# Designing a minibinder against rubrerythrin

The target is rubrerythrin: MFPYHYPTDHRSLFDNFGKFLRDVEKAANDEAQAALFYTQLMDMAEKEFDKEQIKHARDDERKHLCQLRRLYYSLTGRYPAVEEPVPTETTYKAGLRKAFQDELEAAEFYRAMLLATRDMHIRDLLFEIMIDEMEHADRFSFIYPK

The starting minibinder is: MISIKELIKRIQQFIEQGPNDESFLELLELLSKVDLKNMSKEEWKELMRLLREFYNEYRRRKR

In silico complex, binder last:
Amino acid sequence: MFPYHYPTDHRSLFDNFGKFLRDVEKAANDEAQAALFYTQLMDMAEKEFDKEQIKHARDDERKHLCQLRRLYYSLTGRYPAVEEPVPTETTYKAGLRKAFQDELEAAEFYRAMLLATRDMHIRDLLFEIMIDEMEHADRFSFIYPK
Amino acid sequence: MISIKELIKRIQQFIEQGPNDESFLELLELLSKVDLKNMSKEEWKELMRLLREFYNEYRRRKR
Repeated sequence: MFPYHYPTDHRSLFDNFGKFLRDVEKAANDEAQAALFYTQLMDMAEKEFDKEQIKHARDDERKHLCQLRRLYYSLTGRYPAVEEPVPTETTYKAGLRKAFQDELEAAEFYRAMLLATRDMHIRDLLFEIMIDEMEHADRFSFIYPK
Repeated sequence: MISIKELIKRIQQFIEQGPNDESFLELLELLSKVDLKNMSKEEWKELMRLLREFYNEYRRRKR
């Protein structure tokens, strides 16, 4: 569990603290957007099994958003700026392909973030999130229509 | 640079030996040396499964 207040003298644990903060903020925005996007895909899904796979990913994205907001607060004493998510215009099949691609990119993004810090609590958090994103990509690949 | 097959093999060894802080740091170093973009679907699934298994055991052993 992250402390609510992160001592500023721990900045030496980061390759580039400013960049890390910007990356956490970007990740928080991406998580918020993904949660809305996956809600849209759930509404399009005809099969209950498919809907449940998408719901799992959406619920994780909401959890990740909370975790990233808490992390950012612990590092700065402020919450990140998270913009209101915007609906994505798509068909179901195209939306699933985009979700799959987005999750692959997210996993790579979280890998880069966790490698940019030596703080083991932050590494622990980002490692778990990275694995979650890899799992989501697998779920979307599984339900993708032929 | 290491292959996905070598990473998978090493993760399996870490799991067998019992994950701890030392093996976690070693895993992160190996992870920095792998190319994730050219992985097959099967390799991706296996890597994801092994990373989850490692992490679950690592966390269990920590507390």

All structures and changes in binding described here are computed predictions, not laboratory measurements.

## Round 1: Glutamate in place of Leu25

Glutamate in place of Leu25, in the binder's second helix, is predicted to destabilize the complex greatly. Leucine rests against the target's Met120, a nonpolar neighbor that probably suits a carboxylate poorly. The variant cannot be placed reliably, and the starting design remains the reference, the best design so far.

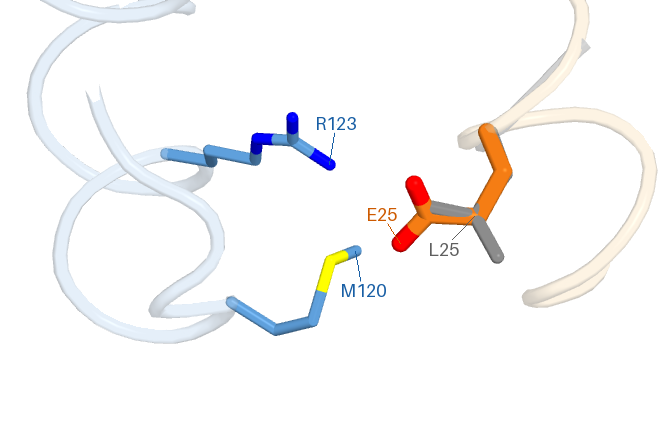
Glutamate (orange) in place of Leu25 (gray), overlaid on the earlier pose near target Met120 and Arg123 (blue). Throughout, dashed lines are the polar contacts of just the one model drawn; the text follows the consensus of the predictions, so the two can differ.

## Round 2: Tryptophan in place of Leu47, Leu51 and Tyr55

Three tryptophans in the binder's third helix are predicted to be severely damaging. Together, the original residues cover target Phe127, Ile131 and Met134. Bulkier rings may overcrowd this patch, but no dependable pose emerges, and no single change can be blamed.

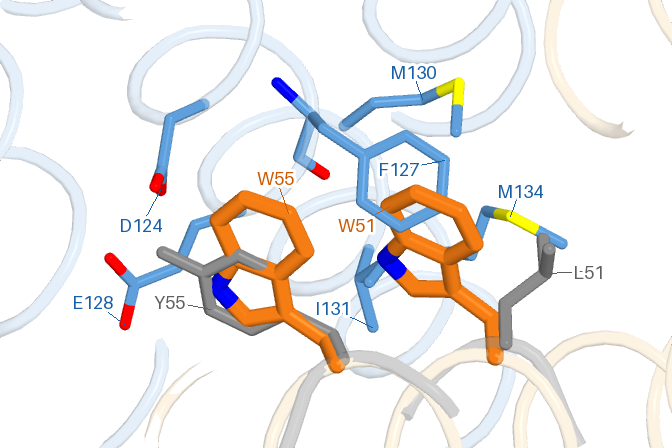
Tryptophans in place of Leu51 and Tyr55, overlaid on the earlier pose near target Phe127, Ile131 and Met134.

## Round 3: Histidine in place of Lys45, phenylalanine in place of Tyr55

This third-helix pair is predicted to stabilize the complex. Histidine trades lysine's salt bridge to target Asp138 for a hydrogen bond and packing. Phenylalanine gives up tyrosine's hydrogen bond to target Asp124 but still lies against Asp124, Phe127 and Glu128, so the hydroxyl appears dispensable. Their contributions cannot be separated, and both enter the reference.

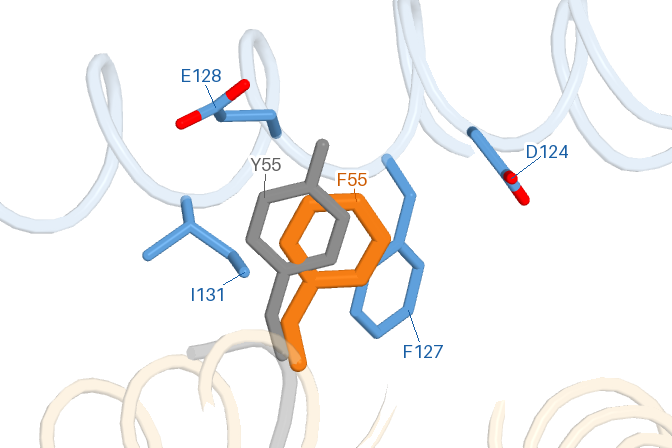
Phenylalanine in place of Tyr55, with target Asp124, Phe127, Glu128 and Ile131.

## Round 4: Glutamate in place of Leu36, leucine in place of Lys37

Strong destabilization is predicted for these changes in the binder's loop. Both old residues touch target Glu108, and Leu36 also meets Arg111, whereas neither replacement holds a contact. Binder Val34 and Trp44 lose hydrogen bonds too. Repulsion between the new glutamate and Glu108 may displace the loop.

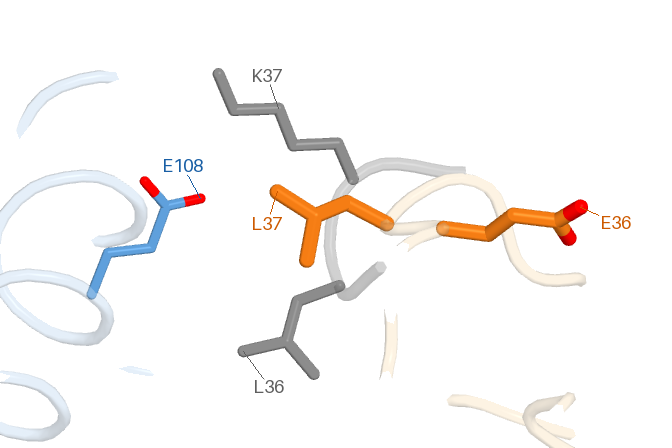
Glutamate and leucine in place of Leu36 and Lys37 near target Glu108, with the old binder overlaid on the new pose.

## Round 5: Leucine in place of Met48, lysine in place of Arg52

These third-helix changes are predicted to be damaging. Leucine still meets target Met134 and Glu135. Arginine, however, bridges to both Asp132 and Glu135 on the target, while lysine pairs only with Glu135. Arginine's broader charged group may be better at spanning two acids, though that change is not tested alone.

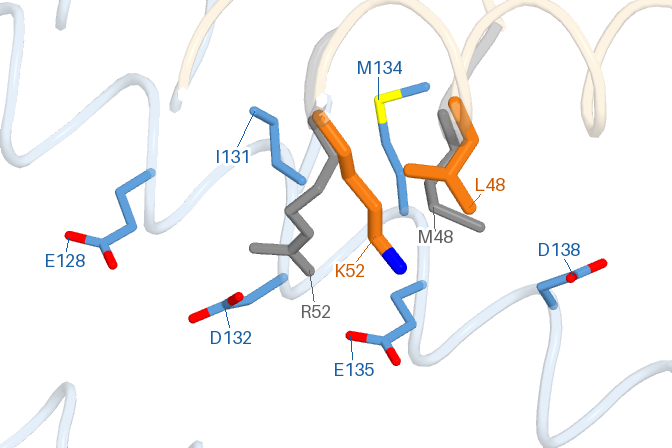
Leucine and lysine in place of Met48 and Arg52, with target Asp132, Met134 and Glu135.

## Round 6: Valine in place of Phe24, aspartate in place of Leu36

The pair is predicted to destabilize the complex sharply, leaving no trustworthy pose. Valine may be too short to reach target Phe127 from the second helix as phenylalanine does, and aspartate would bring a negative charge beside target Glu108.

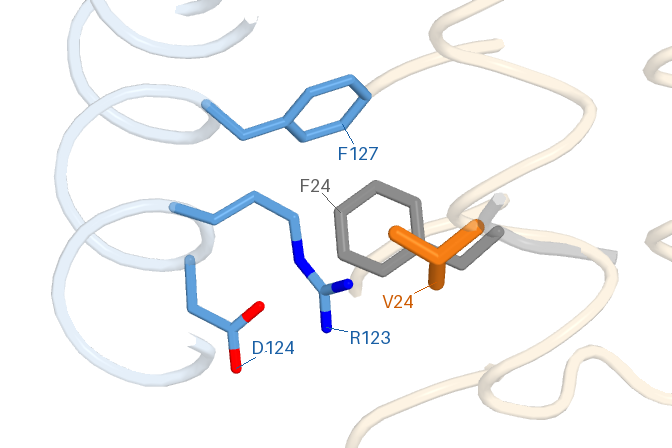
Valine in place of Phe24, overlaid on the earlier pose near target Arg123, Asp124 and Phe127.

## Round 7: Methionine in place of Leu31, arginine in place of Lys41

Together these changes are predicted to be damaging. In the second helix, methionine keeps leucine's backbone hydrogen bond to target Arg111 and its packing against Arg111 and Met130. Position 41, in the third helix, only grazes the target either way. Binder Ser32 loses touch with target Leu115, but the contacts otherwise explain little.

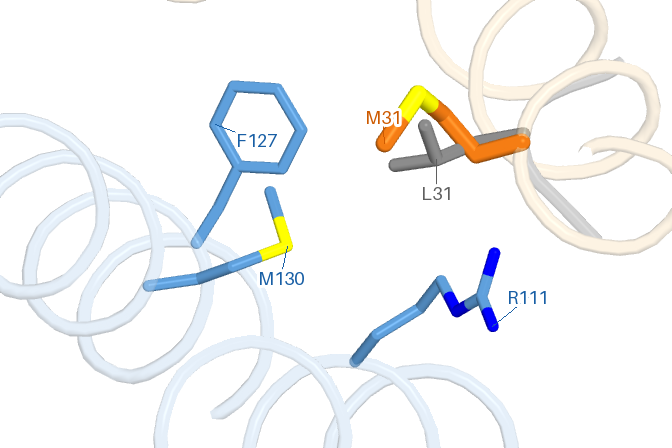
Methionine in place of Leu31, with target Arg111, Phe127 and Met130.

## Round 8: Phenylalanine in place of Leu25

Phenylalanine here is predicted to be highly damaging. In the current reference, leucine just brushes target Arg123, while the ring presses against both Met120 and Arg123. Contacts are gained elsewhere too, so they do not explain the result. More contact need not mean better predicted binding.

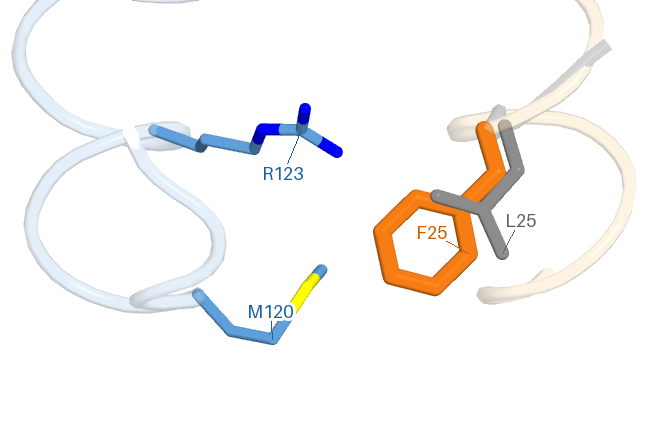
Phenylalanine in place of Leu25, with target Met120 and Arg123.

## Round 9: Asparagine in place of Leu31

Asparagine is predicted to destabilize the complex severely. Leucine fits against target Arg111 and Met130, and a shorter, polar amide probably cannot reproduce that fit. The variant's position is too uncertain to show new contacts.

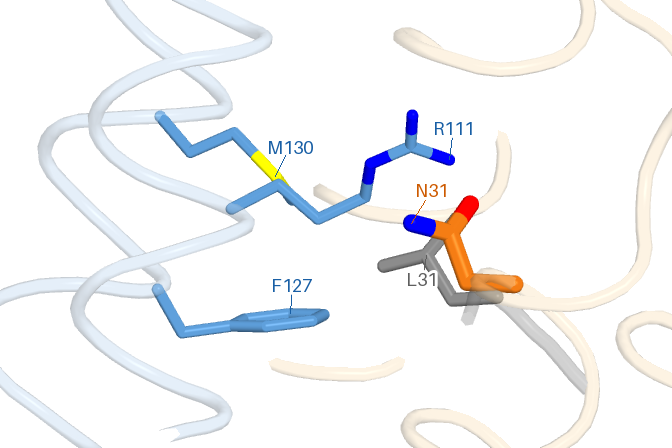
Asparagine in place of Leu31, overlaid on the earlier pose near target Arg111, Phe127 and Met130.

## Round 10: Methionine in place of Phe24

A large loss of stability is predicted for this complex. Methionine still touches target Phe127, but packing elsewhere against target Leu115, Met130 and Ala137 disappears, even as binder Lys37 gains salt bridges. The rigid aromatic ring may seat the helix in a way that aliphatic side chains cannot.

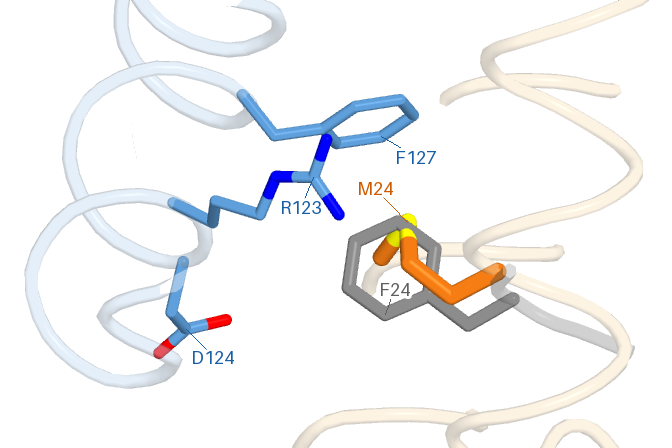
Methionine in place of Phe24, with target Arg123, Asp124 and Phe127.

## Round 11: Methionine in place of Leu31

On its own, this change is predicted to be strongly damaging. Contacts with target Arg111 and Met130 persist and offer no explanation, although leucine's branched shape may matter. The milder loss in round 7 suggests that arginine at binder position 41 partly compensates there.

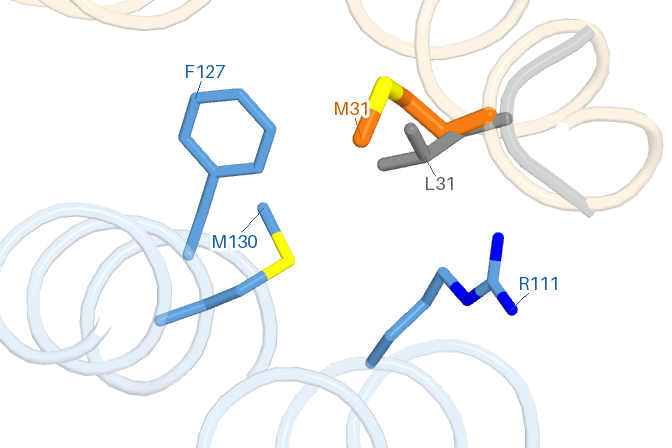
Methionine in place of Leu31, beside target Arg111, Phe127 and Met130.

## Round 12: Arginine in place of Tyr58

Arginine at this third-helix position is predicted to be advantageous. Tyrosine hardly reaches target Asp124, whereas arginine forms a salt bridge with it, and binder Leu25 regains contact with target Met120. A long, positive side chain seems well suited to this acidic edge. The change joins the reference.

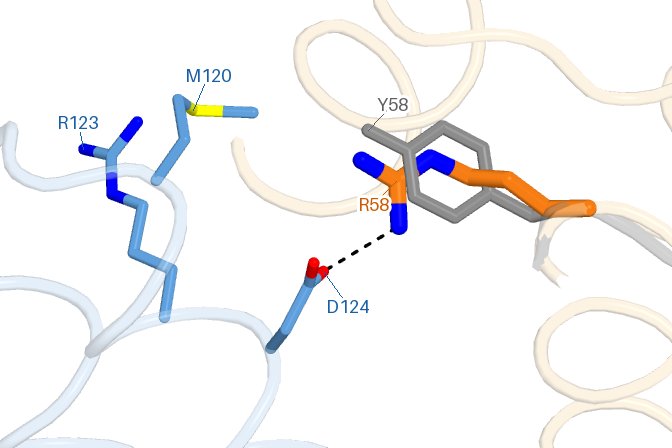
Arginine in place of Tyr58, with target Met120, Arg123 and Asp124.

## Round 13: Glutamine in place of Leu31, asparagine in place of Leu36, alanine in place of Arg52

This trio is predicted to destabilize the complex greatly, and it yields no credible pose. Two leucines beside target Arg111 become polar, while alanine cannot make arginine's salt bridges to target Asp132 and Glu135. Any of these losses could contribute.

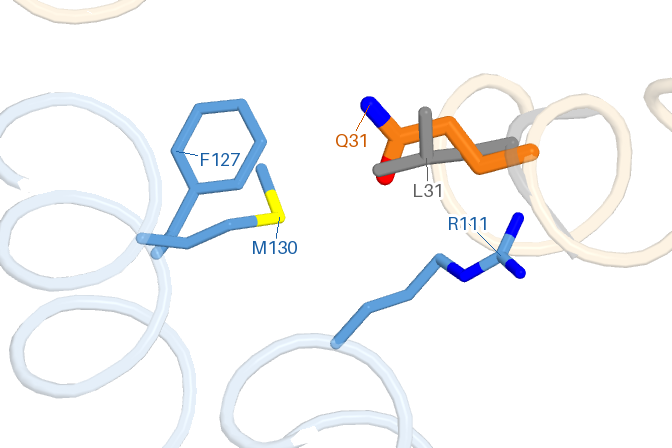
Glutamine in place of Leu31, overlaid on the earlier pose near target Arg111, Phe127 and Met130.

## Round 14: Phenylalanine in place of Leu28, aspartate in place of Lys37

The prediction for this pair is severe damage. On the second helix, phenylalanine keeps leucine's contacts with target Leu114, Arg123 and Phe127 and adds Leu115. Aspartate loses lysine's contact with target Glu108, and packing elsewhere thins. Charge repulsion, a wedging effect of the ring, or both may be responsible.

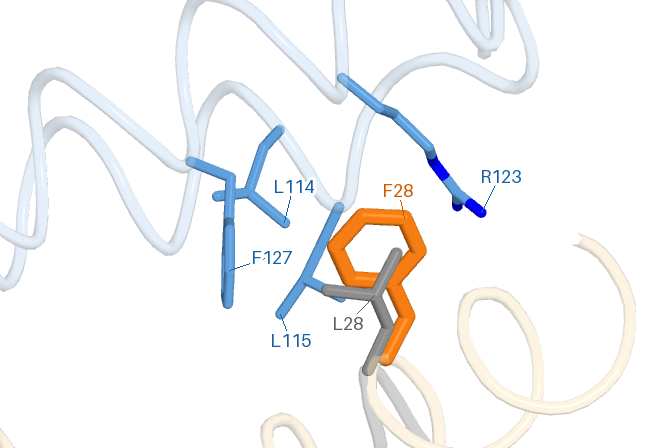
Phenylalanine in place of Leu28, with target Leu114, Leu115, Arg123 and Phe127.

## Round 15: Lysine in place of Leu36, methionine in place of Trp44, histidine in place of Lys62

These changes are predicted to be very damaging. Tryptophan spans target Leu104, Ala107, Met134 and Ala137 and donates a hydrogen bond to the Met134 backbone. Methionine keeps none of this, a plausible source of the loss. The new lysine pairs with target Glu108 but sits near the like charge of Arg111, and histidine loses a marginal contact with target Asp124.

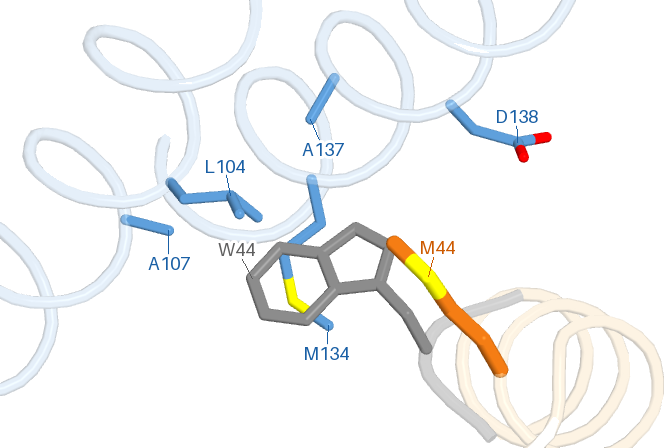
Methionine in place of Trp44, with target Leu104, Ala107, Met134 and Ala137.

## Round 16: Tyrosine in place of Lys62

Tyrosine is predicted to be tolerated, with essentially no effect. Near the binder's end, lysine only skims target Asp124 and tyrosine makes no lasting contact, so little seems to be at stake. The reference keeps lysine.

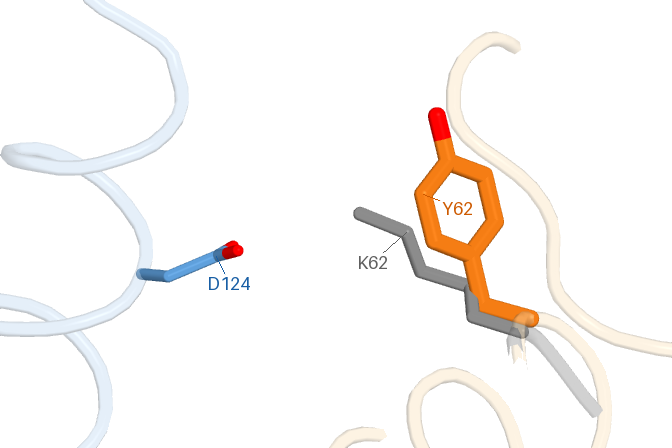
Tyrosine in place of Lys62, with target Asp124.

## Round 17: Glutamine in place of Lys41, alanine in place of Phe54, leucine in place of Phe55

This third-helix set is predicted to destabilize the complex strongly. Glutamine loses the hydrogen bond that Lys41 now makes to target Ser141, and alanine loses a glancing contact with target Phe127. Leucine retains target Phe127, Glu128 and Ile131 but not Asp124. Removing two rings may loosen the packing, though the changes are not isolated.

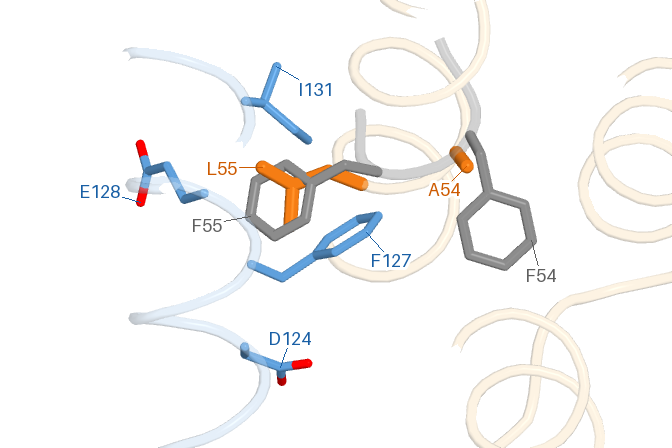
Alanine and leucine in place of Phe54 and Phe55, with target Asp124, Phe127, Glu128 and Ile131.

## Round 18: Alanine in place of Ser32, phenylalanine in place of Leu36, valine in place of Met48

This combination is predicted to stabilize the complex. Phenylalanine keeps leucine's contacts with target Glu108 and Arg111 and extends to Ala107, Met130 and Met134, while binder Lys37 gains a salt bridge to Glu108. Alanine eases away from target Leu115, and valine retains target Met134 and Glu135 but not Asp138. Fuller nonpolar packing by the ring is a plausible reason, but the credit belongs to the set, and all three are kept.

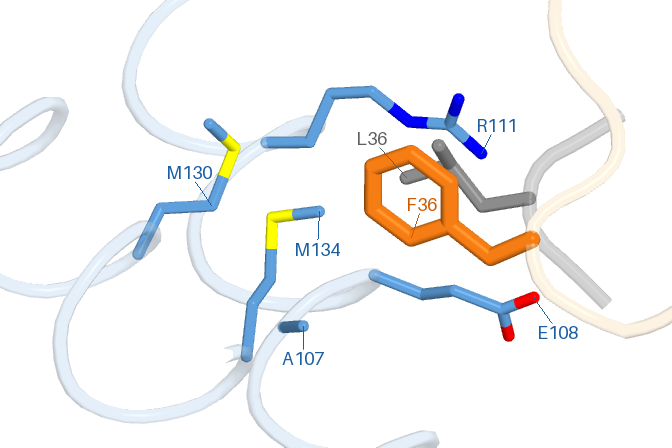
Phenylalanine in place of Leu36, with target Ala107, Glu108, Arg111, Met130 and Met134.

## The final design

The best design combines rounds 3, 12 and 18 and is predicted to form a far more stable complex than the starting one: MISIKELIKRIQQFIEQGPNDESFLELLELLAKVDFKNMSKEEWHELVRLLREFFNERRRRKR

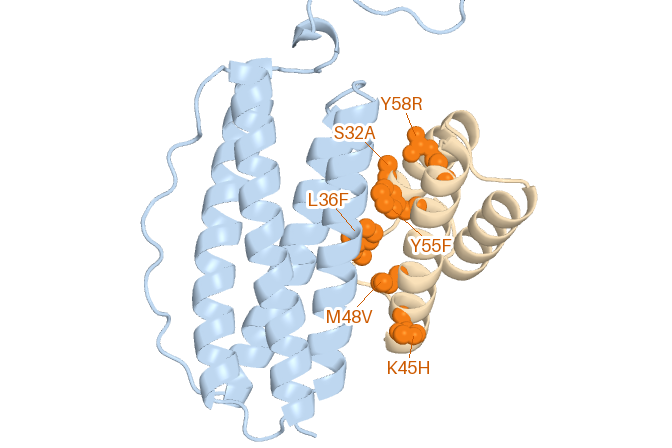
The final complex, with the target pale blue, the binder pale orange and side chains that differ from the start as orange spheres.

## What rubrerythrin wants from a binder

The predictions favor closely fitted nonpolar side chains over target Phe127, Met130, Ile131 and Met134. Binder Phe24, Leu28, Leu31, Leu47, Val48, Leu51 and Phe55 supply this surface, together with broad aromatic contacts from Phe36 and Trp44. The backbone at binder positions 31 and 34 forms hydrogen bonds with target Arg111.

Around this core, the target's acids favor positive or hydrogen-bonding partners. Binder Lys37 meets Glu105 and Glu108, His45 meets Asp138, Arg52 spans Asp132 and Glu135, Arg58 meets Asp124, and Arg59 meets Glu128.

The predictions argue against replacing binder Phe24, Leu25 or Leu31, where even the nonpolar substitutes tried fare poorly. Evidence from combined changes also discourages acids at positions 36 and 37, polar residues at 36, removal of the rings at 44, 54 and 55, and extra bulk at 28, 47, 51 and 55.